# A nanobody against PurS

The target was the phosphoribosylformylglycinamidine synthase subunit PurS from Microbacteriaceae.

Target sequence: MPTIVVQVMPKEELLDPQGKAVAGALARLGKSHFGDVRVGKRFEITTDREVSAELMEEVTGIADELLANGVIEDVISISVQGVELTDLEDDDESSIPLDTNEIPLTLPEGD

Starting nanobody, numbered sequentially along the chain: DVQLQASGGGSVQAGGSLRLSCVASQNSFRFMDVGWYRQVPGSQRERVALIKNGRTSYAGSVEGRFTISRDNAKNSIYLQMNNLKPEDSAVYYCRADWLYTYWGQGTQVTVSS

Computed backbone of the complex, before any changes:
């Protein structure tokens, strides 16, 4: 069962009272070389579905509608545990040249 | 399916400018690394400009002349091409990477001397 990880953070320009409290505690402990602290939420969502582009669009919608309050928070990342992201700098020159209407799907599939 | 739609190509004289656009259809666009590639028929595609982890990089042949940008609110990637040279003539493809790699259909740029 894949686990999808969604991370949500307060909007950068907004006050984060919990982060401010942690930063203040660090300063009182003499650790002022640490700057701002920001606190967010991590969601771990299990599914019996196979990972697909369509599933990840569905999860993106759920994150925006249910997991983040879009007024005060941003969804900053969505990932799947054990699945690596494709690398923009990979030039897979071994691929057959594609027609403009075909998009190669690069998956780091499990074995 | 994820689609990237490239546009803005055309013909221009050397020294001219063009702005390419690429529009993504998916809500997840903002999580993707993006870039522009180009290809001359019979040659390999080459990287032109990338935004990866929020950092831009350029091929040496276009640095200082081309600027990549994105607008996540419009699901769009742009390539501003200034001081165009005949050597820049190619089909330009946008690309996006996340869990999958997506390519646009390409837009032709032709620079005449």
């Amino acid at each position: 069962m894949p686990t999808i990880v969604v991370q949500v953070m307060p909007k950068e320009e907004l006050l984060d009272p919990q982060g401010k409290a942690v930063a203040g505690a660090l300063a009182r402990l003499g650790k002022s070389h640490f700057g701002d602290v920001r606190v967010g939420k991590r969601f771990e969502i299990t599914t019996d579905r196979e990972v697909s582009a369509e599933l990840m669009e569905e999860v993106t919608g759920i994150a925006d509608e249910l997991l983040a309050n879009g007024v005060i928070e941003d969804v900053i990342s969505i990932s799947v545990q054990g699945v690596e992201l494709t690398d923009l700098e990979d030039d897979d020159e071994s691929s057959i040249p594609l027609d403009t209407n075909e998009i190669p799907l690069t998956l780091p599939e499990g074995d | 399916d994820v689609q990237l739609q490239a546009s803005g190509g055309g013909s221009v004289q050397a020294g001219g400018s063009l702005r390419l656009s690429c529009v993504a259809s998916q809500n997840s666009f903002r999580f993707m690394d993006v870039g522009w590639y180009r290809q001359v028929p019979g040659s390999q595609r080459e990287r032109v400009a990338l935004i990866k982890n929020g950092r831009t990089s350029y091929a040496g042949s276009v640095e200082g002349r081309f600027t990549i940008s994105r607008d996540n609110a419009k699901n769009s990637i742009y390539l501003q091409m200034n001081n165009l040279k005949p050597e820049d003539s190619a089909v330009y493809y946008c690309r996006a990477d996340w869990l999958y790699t997506y390519w646009g259909q390409g837009t032709q740029v032709t620079v005449s001397s």

Every structure and binding effect described here was a computational prediction rather than a measurement.

## Around the target's A53–E57 helix

The first design was Y100D, in CDR3. The tyrosine had lain against target S52 and A53 and hydrogen-bonded to the backbone of target V51. Predicted binding improved over the start, and this design became the reference. D100 kept only the backbone hydrogen bond to target T86, while binder Q26 settled against target A53. The tyrosine may have cost more to accommodate than its contacts returned.

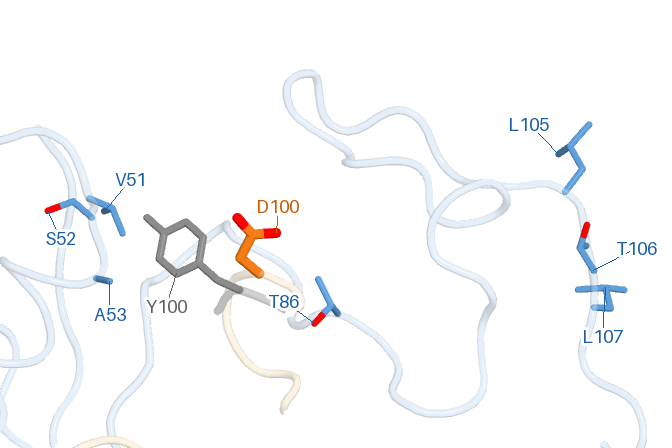
Y100D near target V51, S52, A53 and T86, with the old side chain gray, the new one orange and target residues blue. In every panel, a dashed line is a polar contact in that particular model; the text counts only contacts that most of the models share.

Next came S28W+D97Y+D100F. In the binder, S28 had hydrogen-bonded to target E57, and D97 and the D100 backbone to target T86. The variant was predicted to bind far worse. In a shifted pose, W28 lay along the target helix, F100 met target V51 and S52, and Y97 touched target L85 and L88. The bonds to T86 were gone, but no single swap could be blamed.

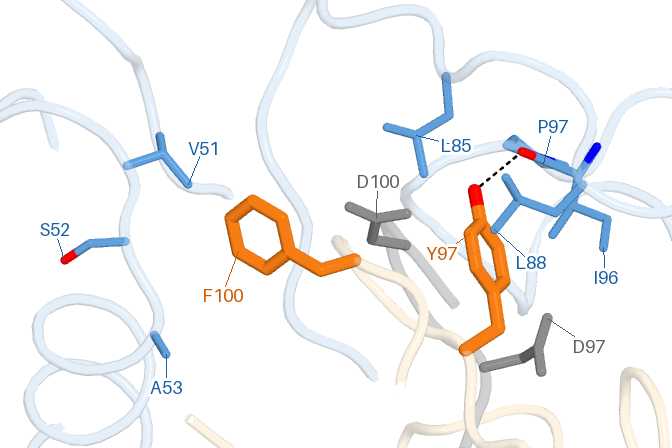
D97Y and D100F with target V51, S52, A53, L85 and L88.

S28W was then tried alone, replacing the CDR1 serine bonded to target E57. It was expected to bind less tightly than the reference. The indole covered target A53, M56, E57 and T60, but the serine's hydrogen bonds disappeared and binder Q26 lost its hold on the helix. In this setting the added surface apparently did not pay for the displaced contacts.

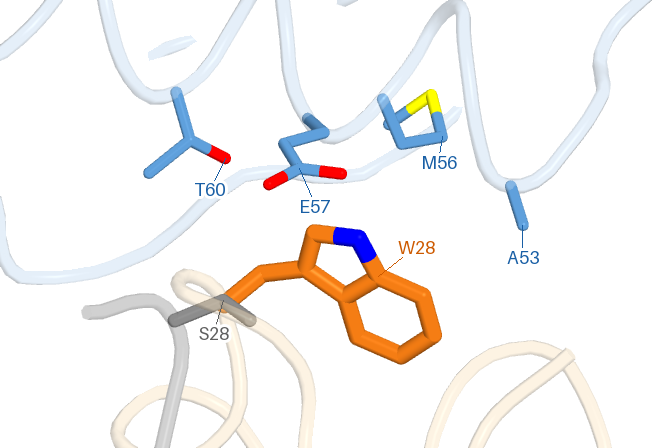
S28W with target A53, M56, E57 and T60.

Q26H replaced a CDR1 glutamine that hydrogen-bonded to target E57 and the backbone of target A53. Relative to the reference, it made a poorer binder in the model. H26 kept the A53 bond and reached target M56, but the pose shifted and neither it nor binder S28 bonded to E57. The rigid ring probably suited that polar network less well than the flexible amide.

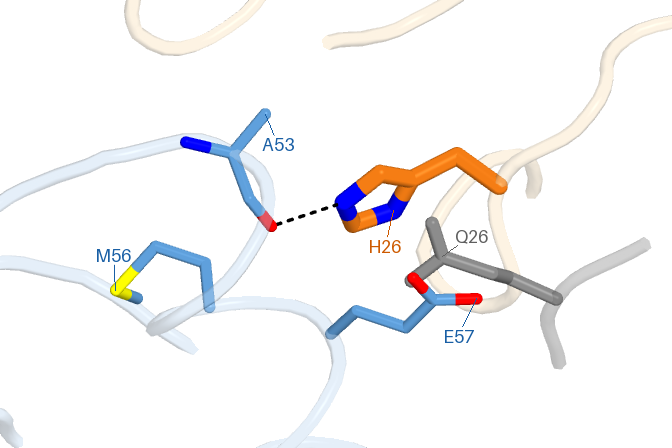
Q26H with target A53, M56 and E57.

## The target's T86–E89 loop and the neighboring helix

D97Y replaced the CDR3 aspartate that hydrogen-bonded to target T86 and rested against target L88. Computed binding deteriorated. Y97 touched target T86 and D87 without the hydrogen bond, and as the pose moved, framework residues Y37 and R47 lost their bonds to the target loop's backbone. The large ring seemed to unseat the loop.

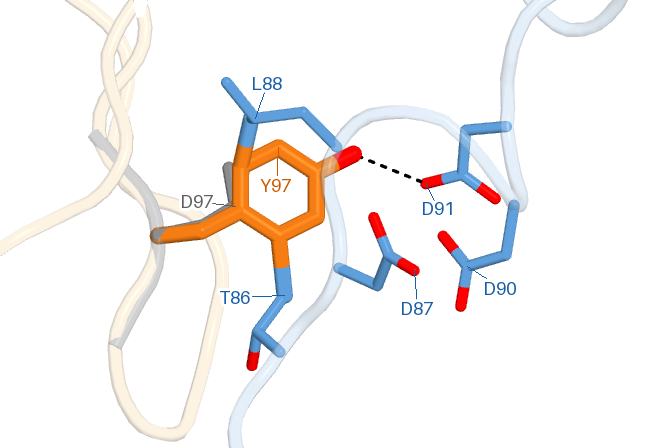
D97Y with target T86, D87 and L88, the old binder overlaid on the new pose.

Q26H+S28W+D97Y changed the binder residues bonded to target A53, E57 and T86 all at once. This variant was predicted to bind far worse. No reliable pose emerged, so there were no contacts to interpret, though disturbing the helix and loop contacts together may have left too little to position the binder.

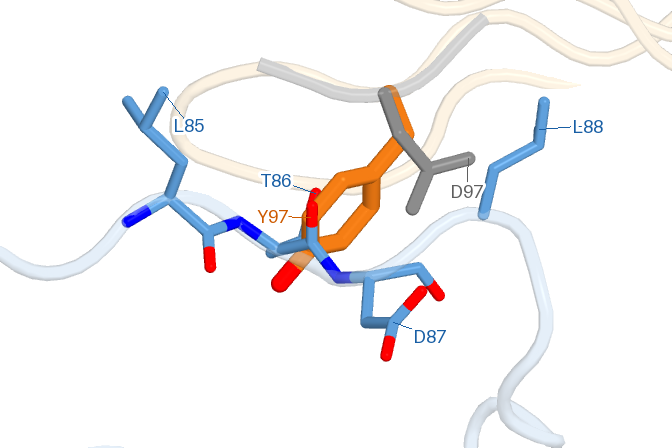
D97Y with target L85, T86, D87 and L88, the variant overlaid on the earlier design's pose.

Q26H+S28W+D100F changed the same CDR1 pair at target A53 and E57, along with D100, whose backbone bonded to target T86. It was predicted to bind more tightly and became the reference, carrying all three swaps forward. In the shifted pose, W28 covered target A53, M56 and E57, and F100 met target S52, A53 and M56 while keeping the T86 bond. H26 made no stable contact. The two aromatics may have shared a nonpolar patch around A53 and M56. Both CDR1 swaps had hurt individually and D100F was never tried alone, so the gain belonged to the combination.

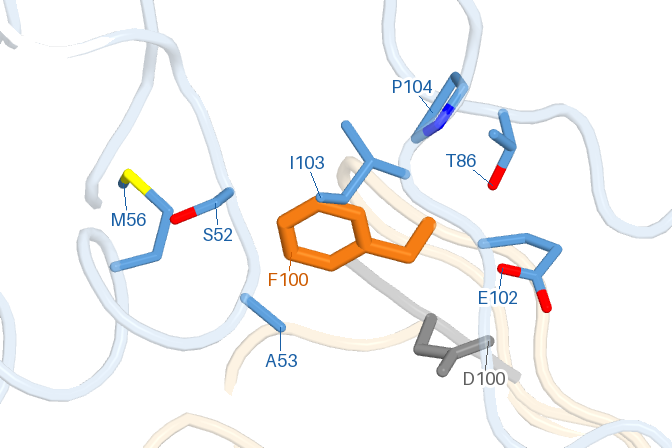
D100F with target S52, A53, M56 and T86.

D97Y was revisited in this background, where the aspartate bonded to target T86 and touched target D87 and L88. It made a much poorer binder by prediction. Y97 reached only target L85, binder Y37 lost its bond to the loop, and binder K52 lost its salt bridge to target E89. Again the damage spread, suggesting that D97 helped hold the loop in register.

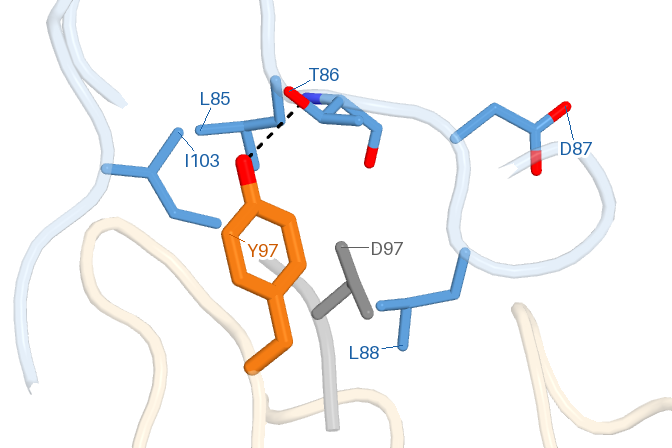
D97Y with target L85, T86, D87 and L88.

K52E reversed the charge of a CDR2 lysine that formed salt bridges with target D87 and E89. Modelled binding deteriorated sharply. The binder adopted a different pose, with E52 making no persistent contact. Repulsion from the acidic loop was the likely cause.

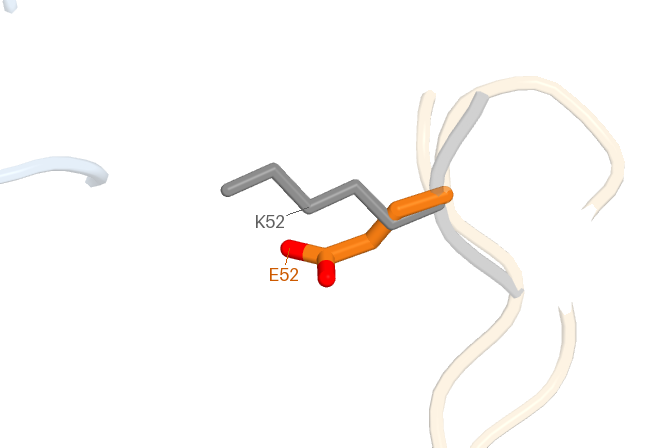
K52E with the old binder overlaid on the new pose and no target residue near enough to draw.

F100Y added a hydroxyl to the binder ring lying against target S52, A53 and M56. The variant was predicted to bind far worse. The pose shifted and Y100 lost that packing, keeping just the backbone bond to target T86. Together with the first design, this suggested that the hydroxyl was awkward to accommodate here.

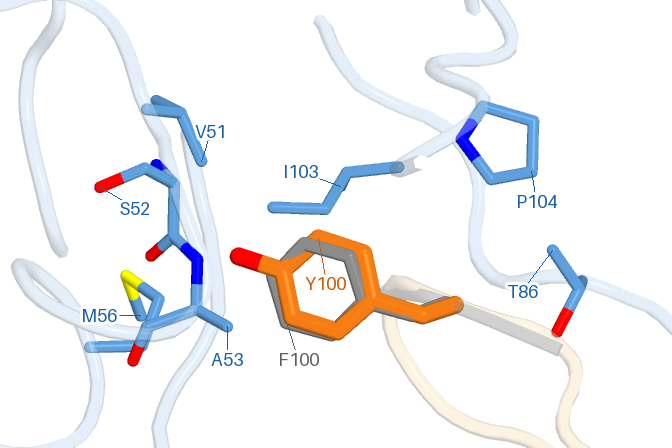
F100Y with target V51, S52, A53, M56 and T86.

G35F+I51E+D97Y changed two binder residues that only grazed target L88, plus the aspartate bonded to target T86. It was expected to bind much less tightly. F35 and E51 found no stable partner, Y97 merely brushed the target, and binder D33, Y37 and R47 lost loop contacts. D97Y alone had already been very costly, so little could be concluded about the other two.

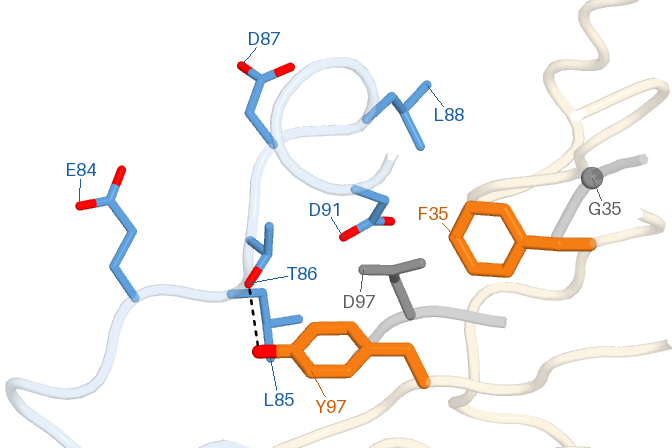
D97Y and G35F with target E84, L85, T86, D87, L88 and D91.

## The target's V75–V80 strand and its surroundings

W98Q replaced a CDR3 tryptophan that lay against target M56 and I78 and hydrogen-bonded to the I78 backbone. It made a better binder in the model and became the reference. Q98 kept that bond and the main-chain bonds to target T86, and touched target L85. As the pose shifted, binder H26 reached target A53 and E57, and binder D1 bonded to target E54. The slimmer amide probably supplied the same hydrogen bond while letting the binder settle differently against the helix.

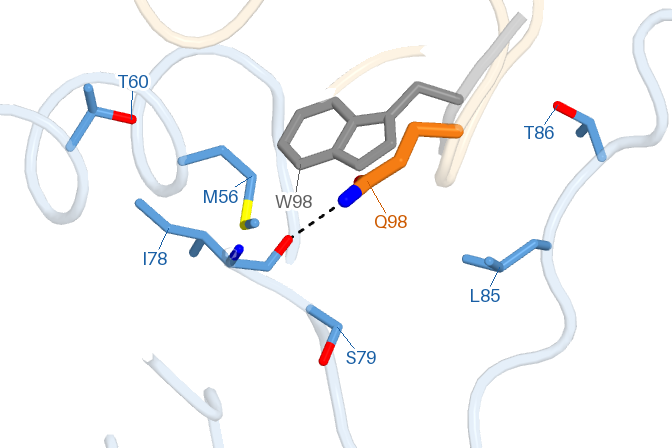
W98Q with target M56, I78, L85 and T86.

W28S restored the original serine where the tryptophan now covered target A53 and M56. Predicted binding deteriorated greatly. S28 kept only a backbone bond to target E57, and binder H26 and N27 lost helix contacts as the pose moved. Tryptophan had been a liability when introduced alone, but the remodelled interface appeared to depend on it.

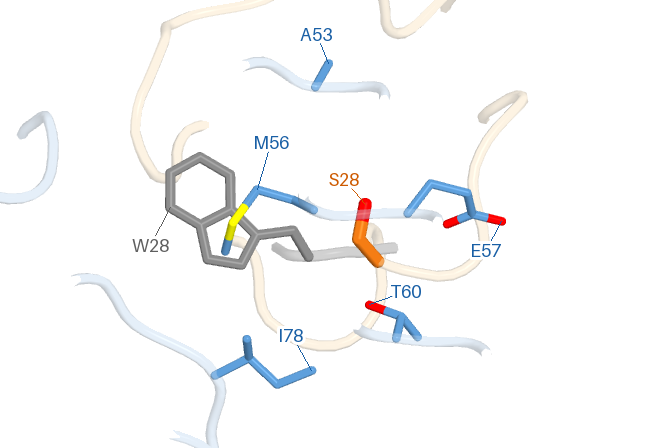
W28S with target A53, M56, E57, T60 and I78.

F31Y modified the CDR1 ring lying along target V75, I76, S77 and I78. The variant was computed to bind worse. Y31 touched the same residues in a shifted pose, so the contacts did not clearly explain the loss. The hydroxyl may have been partly buried without a partner.

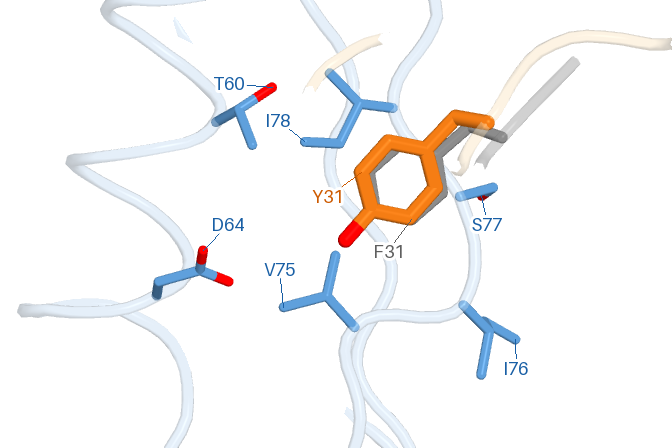
F31Y with target T60, D64, V75, I76, S77 and I78.

Y102E changed a CDR3 residue that only skimmed target A53. It was predicted to bind far less tightly. E102 was just as peripheral, but the pose moved and binder D1 and H26 lost contacts with the helix. The tyrosine may have supported the binder's own loops, or the added charge may have been unwelcome near an acidic target.

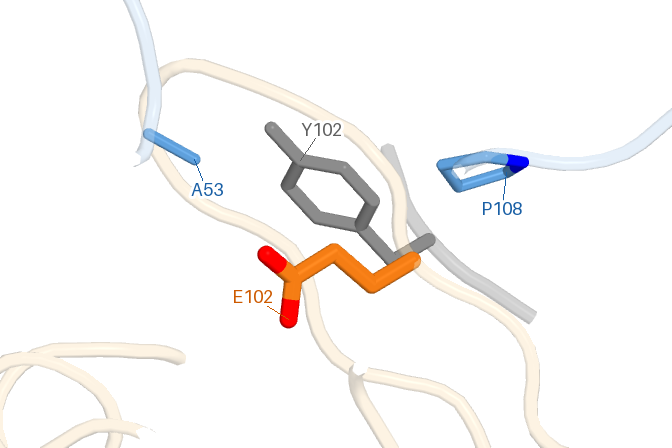
Y102E with target A53 and P108.

G35D+K52P+Q98G altered the glycine near target L88, the lysine paired with target D87 and E89, and the glutamine bonded to target I78. It made a far poorer binder by prediction, with no trustworthy pose. Lost side-chain interactions, added negative charge and altered backbone flexibility were all plausible causes and could not be separated.

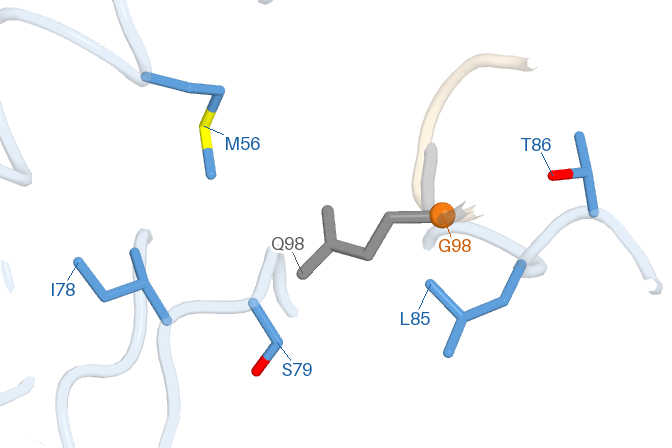
Q98G with target M56, I78, L85 and T86, the variant overlaid on the earlier design's pose.

F100E replaced the binder ring that now rested on target V51 and S52. Predicted binding held about steady, and the reference stayed. E100 lost the packing but kept the backbone bond to target T86. The ring therefore seemed dispensable in this background, consistent with aspartate having been accepted here earlier.

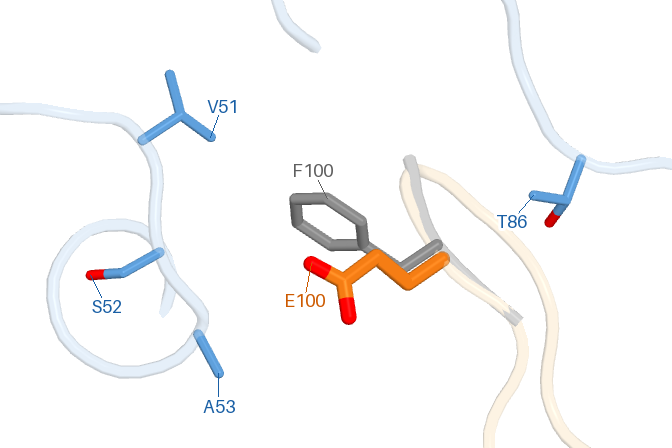
F100E with target V51, S52, A53 and T86.

D97I put a branched nonpolar side chain in place of the aspartate bonded to target T86. The variant was predicted to bind worse. I97 still touched target T86 and L88, but the hydrogen bond vanished, as did the bonds from binder Y37 and the Q98 backbone to the loop. Since isoleucine and tyrosine both hurt, the aspartate's polar bond probably mattered as well as its small size.

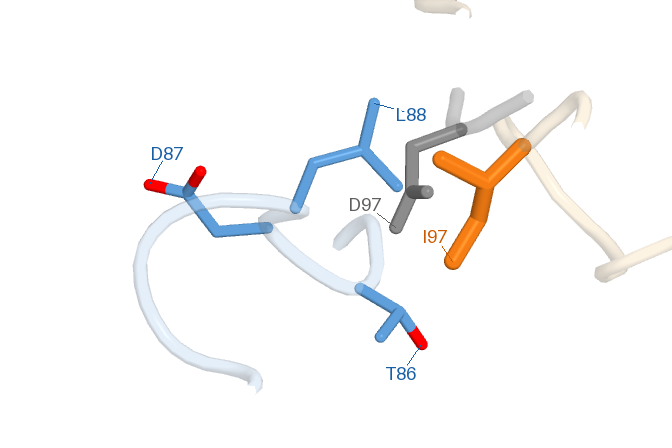
D97I with target T86, D87 and L88.

## The whole interface

The best design was the reference established by W98Q, which differed from the start by Q26H+S28W+W98Q+Y100F. It was predicted to bind far better than the starting nanobody, with a confidently modelled interface.

Final sequence: DVQLQASGGGSVQAGGSLRLSCVASHNWFRFMDVGWYRQVPGSQRERVALIKNGRTSYAGSVEGRFTISRDNAKNSIYLQMNNLKPEDSAVYYCRADQLFTYWGQGTQVTVSS

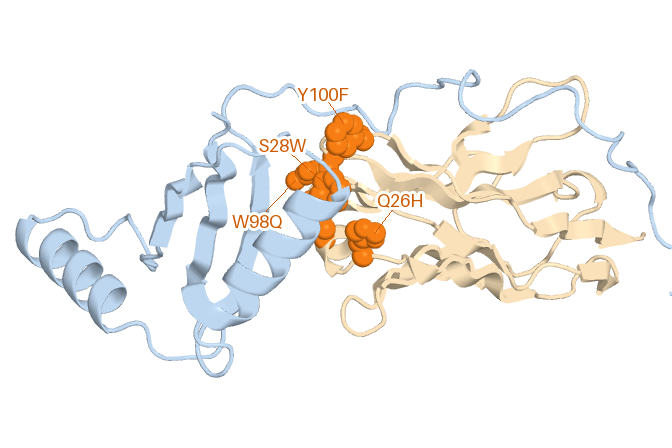
The final complex, with the target pale blue, the binder pale orange and the side chains that differ from the start as orange spheres.

At the target's acidic loop, the predictions favored a small hydrogen-bonding aspartate at binder position 97 for target T86, and a positive lysine at 52 for target D87 and E89. Binder D33, Y37, L50 and R95 surrounded target L88, though they were never varied. Along the target strand, the predictions preferred phenylalanine to tyrosine at binder position 31, and glutamine to tryptophan at 98, where the amide bonded to the backbone of target I78.

On the target helix, they favored tryptophan at binder position 28 over target A53 and M56, but only in the remodelled setting that included binder H26 and F100. Binder position 100 accepted phenylalanine or an acidic residue, with its backbone bonded to target T86. The changes they disfavored were tyrosine at binder positions 31 and 100, bulky or nonpolar replacements for D97, and glutamate at 52 or 102.